User: The target is a polyubiquitin-like protein from the rubber tree, Hevea brasiliensis, possibly just one domain of it.

Target sequence: MESVEVMLSVTRTKDKLTIDFFMPSSATILHVKEKIEKILKYKVESQALFCNGKTLEDDHSLEFYKFGNFARLDLDELPPQKKFCILVKSPNKETLMKVKATTTVSYLKDKIEKKWGVYKDRLILAHNHEAMDNNLPLSRYNVHTHPVIEVVIQDEPR

Starting design, a 72-residue minibinder: MSAWEEFYEEFLDLIEEIEEEGDPKAFLERIRKKYKELKEEAPKEDLSEEKEIIELFIKALSRIVEEEEENR

How does this design sit on the target?

Expert: No binder here has been made or tested; structures and binding effects alike are predictions. The binder lays helices 1 and 3 across a site formed mostly of strands. From helix 1, Tyr8, Phe11, Leu12 and Ile15 cover the target's Phe84, Cys85 and Leu96. Tyr8 also hydrogen-bonds to that cysteine's backbone, and Glu16 forms a salt bridge with target Lys98.

From helix 3, Ile53, Leu56, Phe57 and Ala60 cover a hydrophobic patch that includes the target's Ile86, Leu87, Pro147 and Val148. Arg63 and Ile64 meet target Glu94. Each trial mutates the best binder so far, called the parent.

User: Does Ile15→Val make the binder less effective?

Expert: No, it is predicted to be about equally effective. Valine is one carbon smaller but still reaches the target's Cys85 and Leu96, which may be why little changes, although binder Glu16 stops packing against target Lys98. The starting design remains the parent.

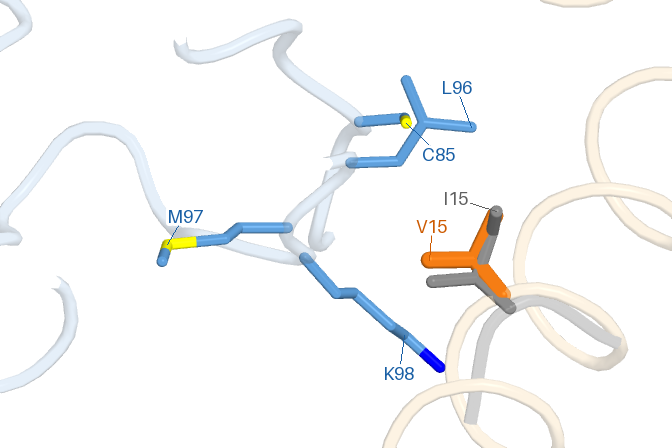
Ile15→Val beside target Cys85, Leu96, Met97 and Lys98, with the old side chain gray, the new one orange and the target's residues blue. Each close-up shows one of several predicted models, with close polar atoms joined by dashes; the text counts only contacts that most of the models share.

User: Which direction does binding move with Tyr8→Arg, Phe11→Asn, Phe57→Leu and Leu61→Tyr together?

Expert: Steeply downward in the prediction, so the parent stays. All three replaced aromatic residues touched target Cys85, while Leu61 only grazed target Leu96. The variant cannot be placed reliably, so its contacts are unknown. Losing so much aromatic surface is a plausible cause, but no single mutation can be blamed.

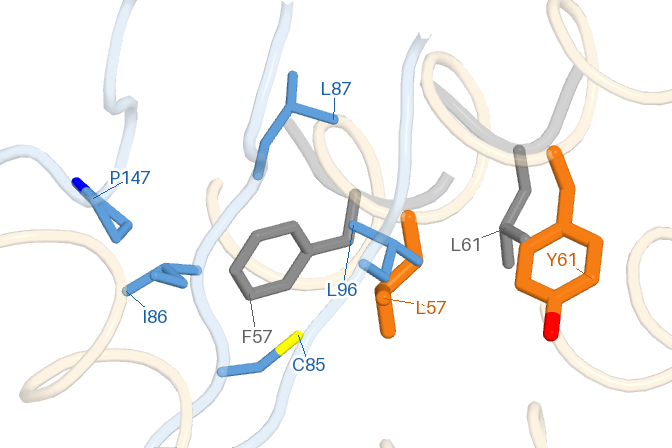
Phe57→Leu and Leu61→Tyr, with the variant overlaid on the parent's pose, near target Cys85, Ile86, Leu87, Leu96 and Pro147.

User: Does the Ile64→Asn variant bind less or more avidly than the parent?

Expert: Less avidly, by prediction, and it is set aside. Isoleucine packed against target Glu94, whereas asparagine hydrogen-bonds to its backbone. Elsewhere, binder Glu9 gains a salt bridge with target Lys82, and binder Leu12 loses touch with target Lys98. The new polar contacts apparently fail to repay the lost packing, perhaps because such groups are already well satisfied by water.

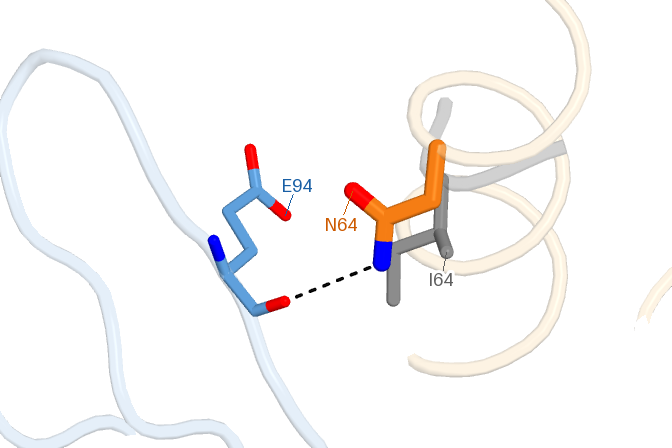
Ile64→Asn next to target Glu94.

User: Does Leu56→Phe undermine what the parent already does well?

Expert: No, it is predicted to build on it. Leucine lay against the target's Pro147 and Val148; phenylalanine keeps Val148 and trades Pro147 for Leu87. A broad ring probably covers this hydrophobic patch better.

Other contacts shift too. Binder Asp13 pairs with target Lys98, binder Ile15 and Glu19 reach target Met97, and binder Arg63 is no longer near the like charge of target Lys89. The Phe56 variant becomes the parent.

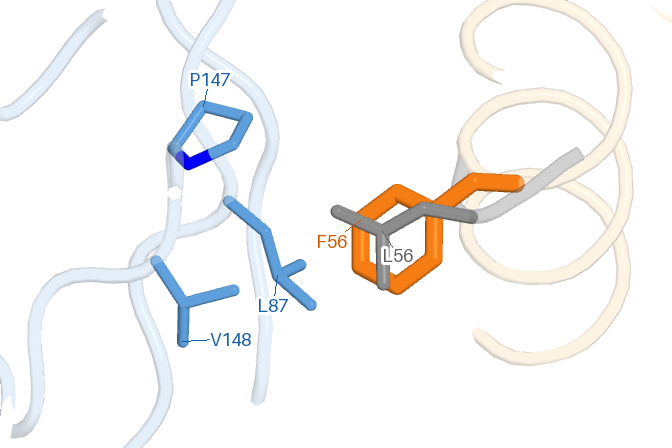
Leu56→Phe among target Leu87, Pro147 and Val148.

User: Say what Leu12→Glu does to the interaction.

Expert: It greatly loosens the predicted interaction and is dropped. Leucine nestled among the target's Phe84, Cys85 and Lys98, and with glutamate no dependable binding arrangement emerges. Even with a lysine nearby, a carboxylate is costly to bury, and this spot seems to need a well-fitting nonpolar side chain.

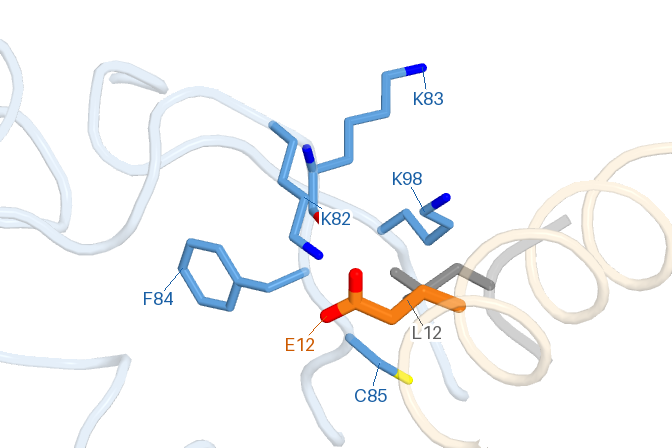
Leu12→Glu with target Lys82, Lys83, Phe84, Cys85 and Lys98.

User: Is Arg63→Tyr deleterious to binding?

Expert: Yes, it is predicted to be severely deleterious, so Arg63 stays. Arginine formed a salt bridge with target Glu94, while uncharged tyrosine finds no lasting partner. Helix 1 suffers as well: Ile15 loses target Lys98, and Glu19 loses both target Met97 and a salt bridge with target Lys111. The arginine's charge pair may help position the whole binder.

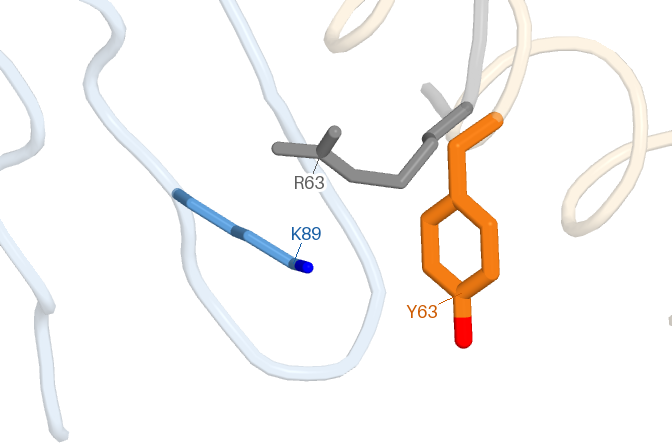
Arg63→Tyr near target Lys89, with the parent overlaid on the variant's pose.

User: Does Phe57→His make the binder less effective?

Expert: Yes, less effective in the model, and the parent is unchanged. Phenylalanine spanned the target's Cys85, Ile86, Leu96 and Pro147. Histidine adds a hydrogen bond to the Cys85 backbone but no longer reaches Leu96. Its smaller, more polar ring probably fills this hydrophobic site less well.

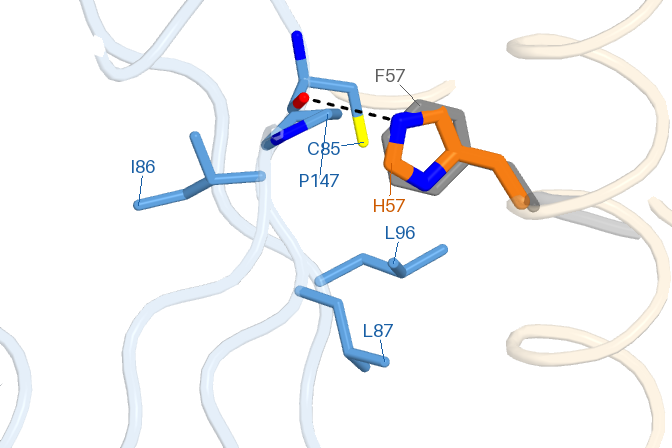
Phe57→His amid target Cys85, Ile86, Leu87, Leu96 and Pro147.

User: Which way does binding move with Ile18→Tyr?

Expert: Upward, as computed. Isoleucine only brushed target Lys115. Tyrosine rests against target Leu96 and hydrogen-bonds to target Thr95, so its long reach and polar tip seem to put a nearly idle position to work. Target Lys98 also gains a backbone hydrogen bond with binder Leu12, while losing its salt bridge with binder Asp13. The new parent carries Tyr18 and Phe56.

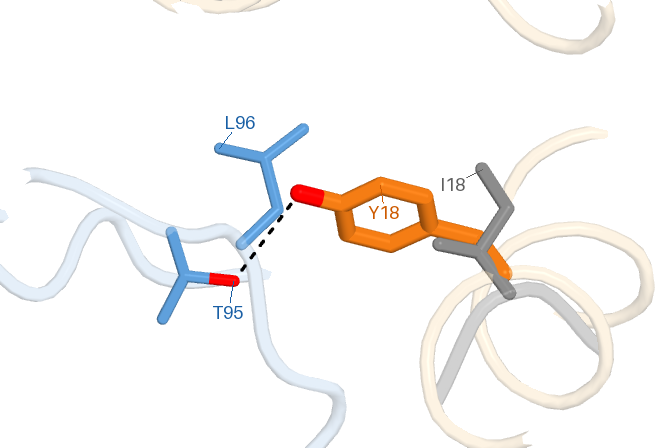
Ile18→Tyr beside target Thr95 and Leu96.

User: Does the Leu12→Tyr variant bind less or more avidly than that parent?

Expert: It is expected to bind far less avidly, so leucine is kept. Tyrosine still touches the target's Phe84 and Lys98 and adds Lys83, but it gives up Cys85 and the backbone hydrogen bond. Binder Glu19 also replaces Glu16 in packing against target Lys98. The ring may be too bulky to settle where leucine does. With the glutamate result, this suggests that both shape and nonpolar character matter here.

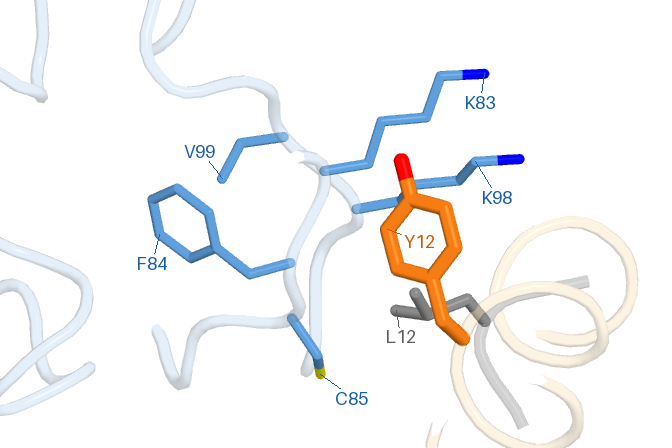
Leu12→Tyr with target Lys83, Phe84, Cys85, Lys98 and Val99.

User: Does Phe57→Leu, by itself, undermine the parent?

Expert: Yes, it undermines predicted binding and is not kept. In this parent, phenylalanine touches the target's Cys85, Ile86, Leu87, Leu96 and Pro147. Leucine retains only Cys85, and binder Ile15 loses target Met97. Histidine offered a ring and leucine offers hydrophobicity, but the site appears to want both in one large side chain.

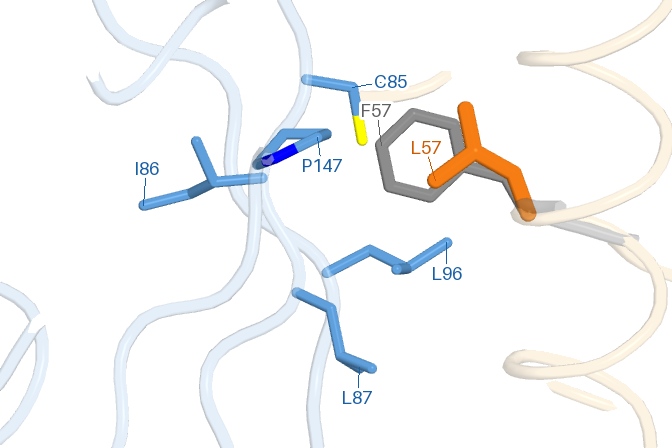
Phe57→Leu amid target Cys85, Ile86, Leu87, Leu96 and Pro147.

User: Say what Leu12→His, Asp13→Glu, Ile15→Val and Glu16→Gln do together.

Expert: They sharply loosen the modelled interaction, and the parent stands. All four original residues lay by target Lys98, Asp13 only marginally, and the variant has no trustworthy placement. Histidine is a reasonable suspect, given the other substitutions at position 12, and glutamine cannot reproduce the Glu16 salt bridge. Valine was tolerated alone in an earlier parent, but this trial cannot separate the effects.

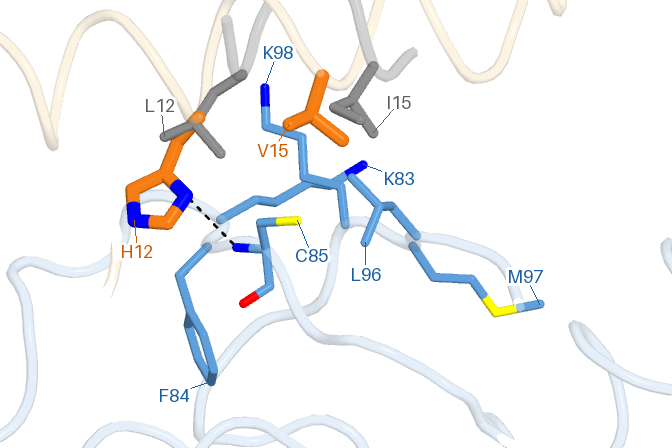
Leu12→His and Ile15→Val near target Lys83, Phe84, Cys85, Leu96, Met97 and Lys98.

User: Is the combination of Glu19→Val, Phe27→Tyr, Phe56→Trp and Ile64→Asn deleterious?

Expert: Yes, strongly so in the prediction, and none is carried forward. How this variant would sit is uncertain. Valine can make neither Glu19's salt bridge with target Lys111 nor its side-chain hydrogen bond to the target Lys98 backbone. Tryptophan might crowd the target's Leu87 and Val148, and Asn64 was already unfavorable alone. Phe27 made only a glancing contact with target Leu96. Each mutation's share remains unknown.

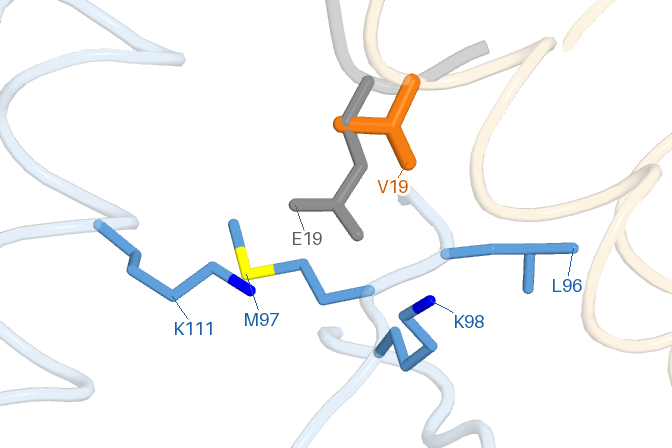
Glu19→Val, with the variant overlaid on the parent's pose, near target Leu96, Met97, Lys98 and Lys111.

User: Do Phe27→Ile, Glu49→Val, Lys59→Gly and Ser62→Ala make the binder less effective?

Expert: No, predicted binding is about equal, so the parent is retained. Position 27 gives up its faint touch on target Leu96, and the other three have no persistent target contact before or after. Binder Leu12 loses its backbone hydrogen bond with target Lys98 at no evident cost. These positions probably lie outside the working interface.

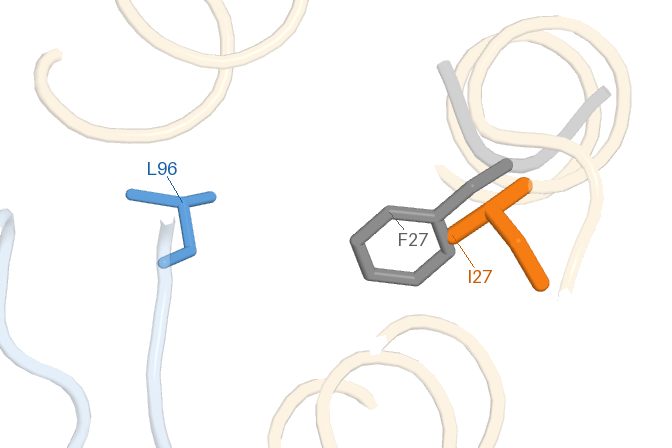
Phe27→Ile near target Leu96.

User: Which direction does binding move with Glu6→Arg, Ile15→Val, Ile53→Leu and Arg72→Gln?

Expert: Upward in the model, making this the parent with all four mutations. Ile53 had lost its original contact with target Pro147, and leucine, which branches farther from the backbone, regains it. Val15 preserves isoleucine's contacts with the target's Cys85, Leu96, Met97 and Lys98, while positions 6 and 72 stay clear of the target. Binder Leu61 loses target Leu96, and the backbone hydrogen bond between binder Leu12 and target Lys98 disappears. Leu53 offers a plausible explanation for the gain, but no trial isolates it.

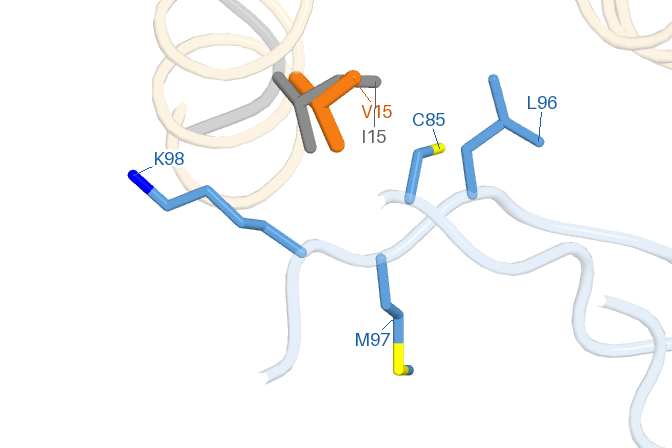
Ile15→Val beside target Cys85, Leu96, Met97 and Lys98.

User: Does the Leu47→Ile variant bind less or more avidly?

Expert: About as avidly, by prediction, and the parent stays. This is a conservative swap in a binder loop, where neither side chain engages the target.

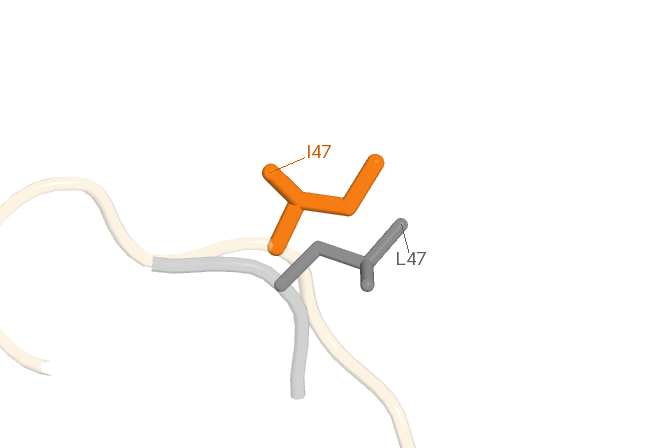
Leu47→Ile, with no target residue close enough to be drawn.

User: Does Glu40→Lys undermine the parent?

Expert: No, its computed binding keeps pace, though it does not displace the parent. Neither residue at this helix 2 position holds a contact with the target, which likely explains why even a charge reversal passes unnoticed.

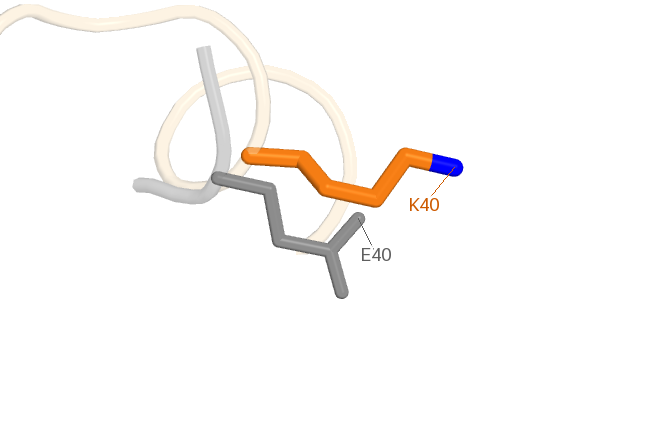
Glu40→Lys, with no target residue near enough to show.

User: Say what Arg63→Pro does to the interaction.

Expert: It loosens the predicted interaction considerably and is discarded. The salt bridge with target Glu94 goes, and proline makes no stable contact in its place. Binder Tyr18 and Ile64 both lose their hold on target Thr95. Binder Phe27 and Leu61 move against target Leu96, and binder Glu67 leaves the like charge of target Glu94, evidently without compensating. Proline may distort helix 3, but tyrosine also fared poorly here, which points to the lost charge pair as a shared cause.

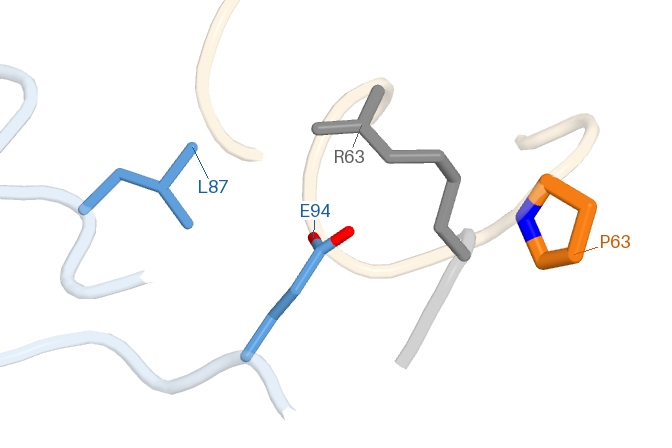
Arg63→Pro near target Leu87 and Glu94.

User: Which design comes out best overall, and what does this target want?

Expert: The best carries Glu6→Arg, Ile15→Val, Ile18→Tyr, Ile53→Leu, Leu56→Phe and Arg72→Gln. It is predicted to bind far better than the starting design, with a confidently modelled interface.

Final sequence: MSAWERFYEEFLDLVEEYEEEGDPKAFLERIRKKYKELKEEAPKEDLSEEKELIEFFIKALSRIVEEEEENQ

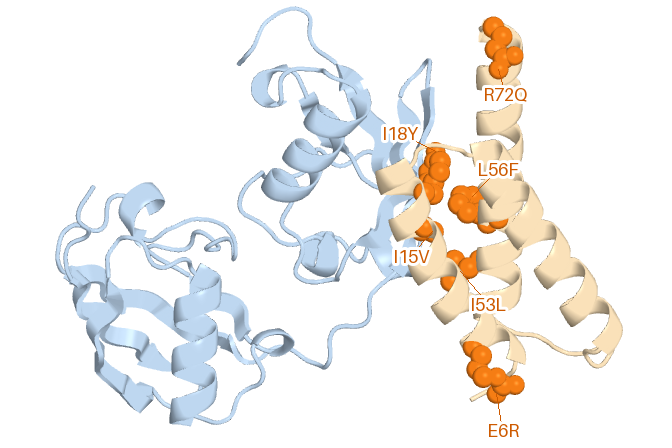
The whole final complex, with the target pale blue, the binder pale orange and the side chains that differ from the start as orange spheres.

The predictions favor a hydrophobic center over the target's Cys85, Leu87, Leu96, Pro147 and Val148. On the binder, that means phenylalanine at 56 and 57, leucine at 12, and isoleucine or valine at 15. Tyr8, Phe11, Leu53 and Ala60 add packing, though none was varied alone.

Around that center, they favor binder Tyr18 reaching target Thr95, and binder Arg63 pairing with target Glu94, with the nonpolar Ile64 alongside. The binder's Glu16 and Glu19 complement the target's Lys98 and Lys111, although their individual value is untested.

The predictions argue against charged or bulky residues at binder position 12, smaller or more polar ones at 57, giving up Arg63, and trading the packing at 64 for a hydrogen bond. Positions away from the interface, such as 40 and 47, appear to leave more freedom.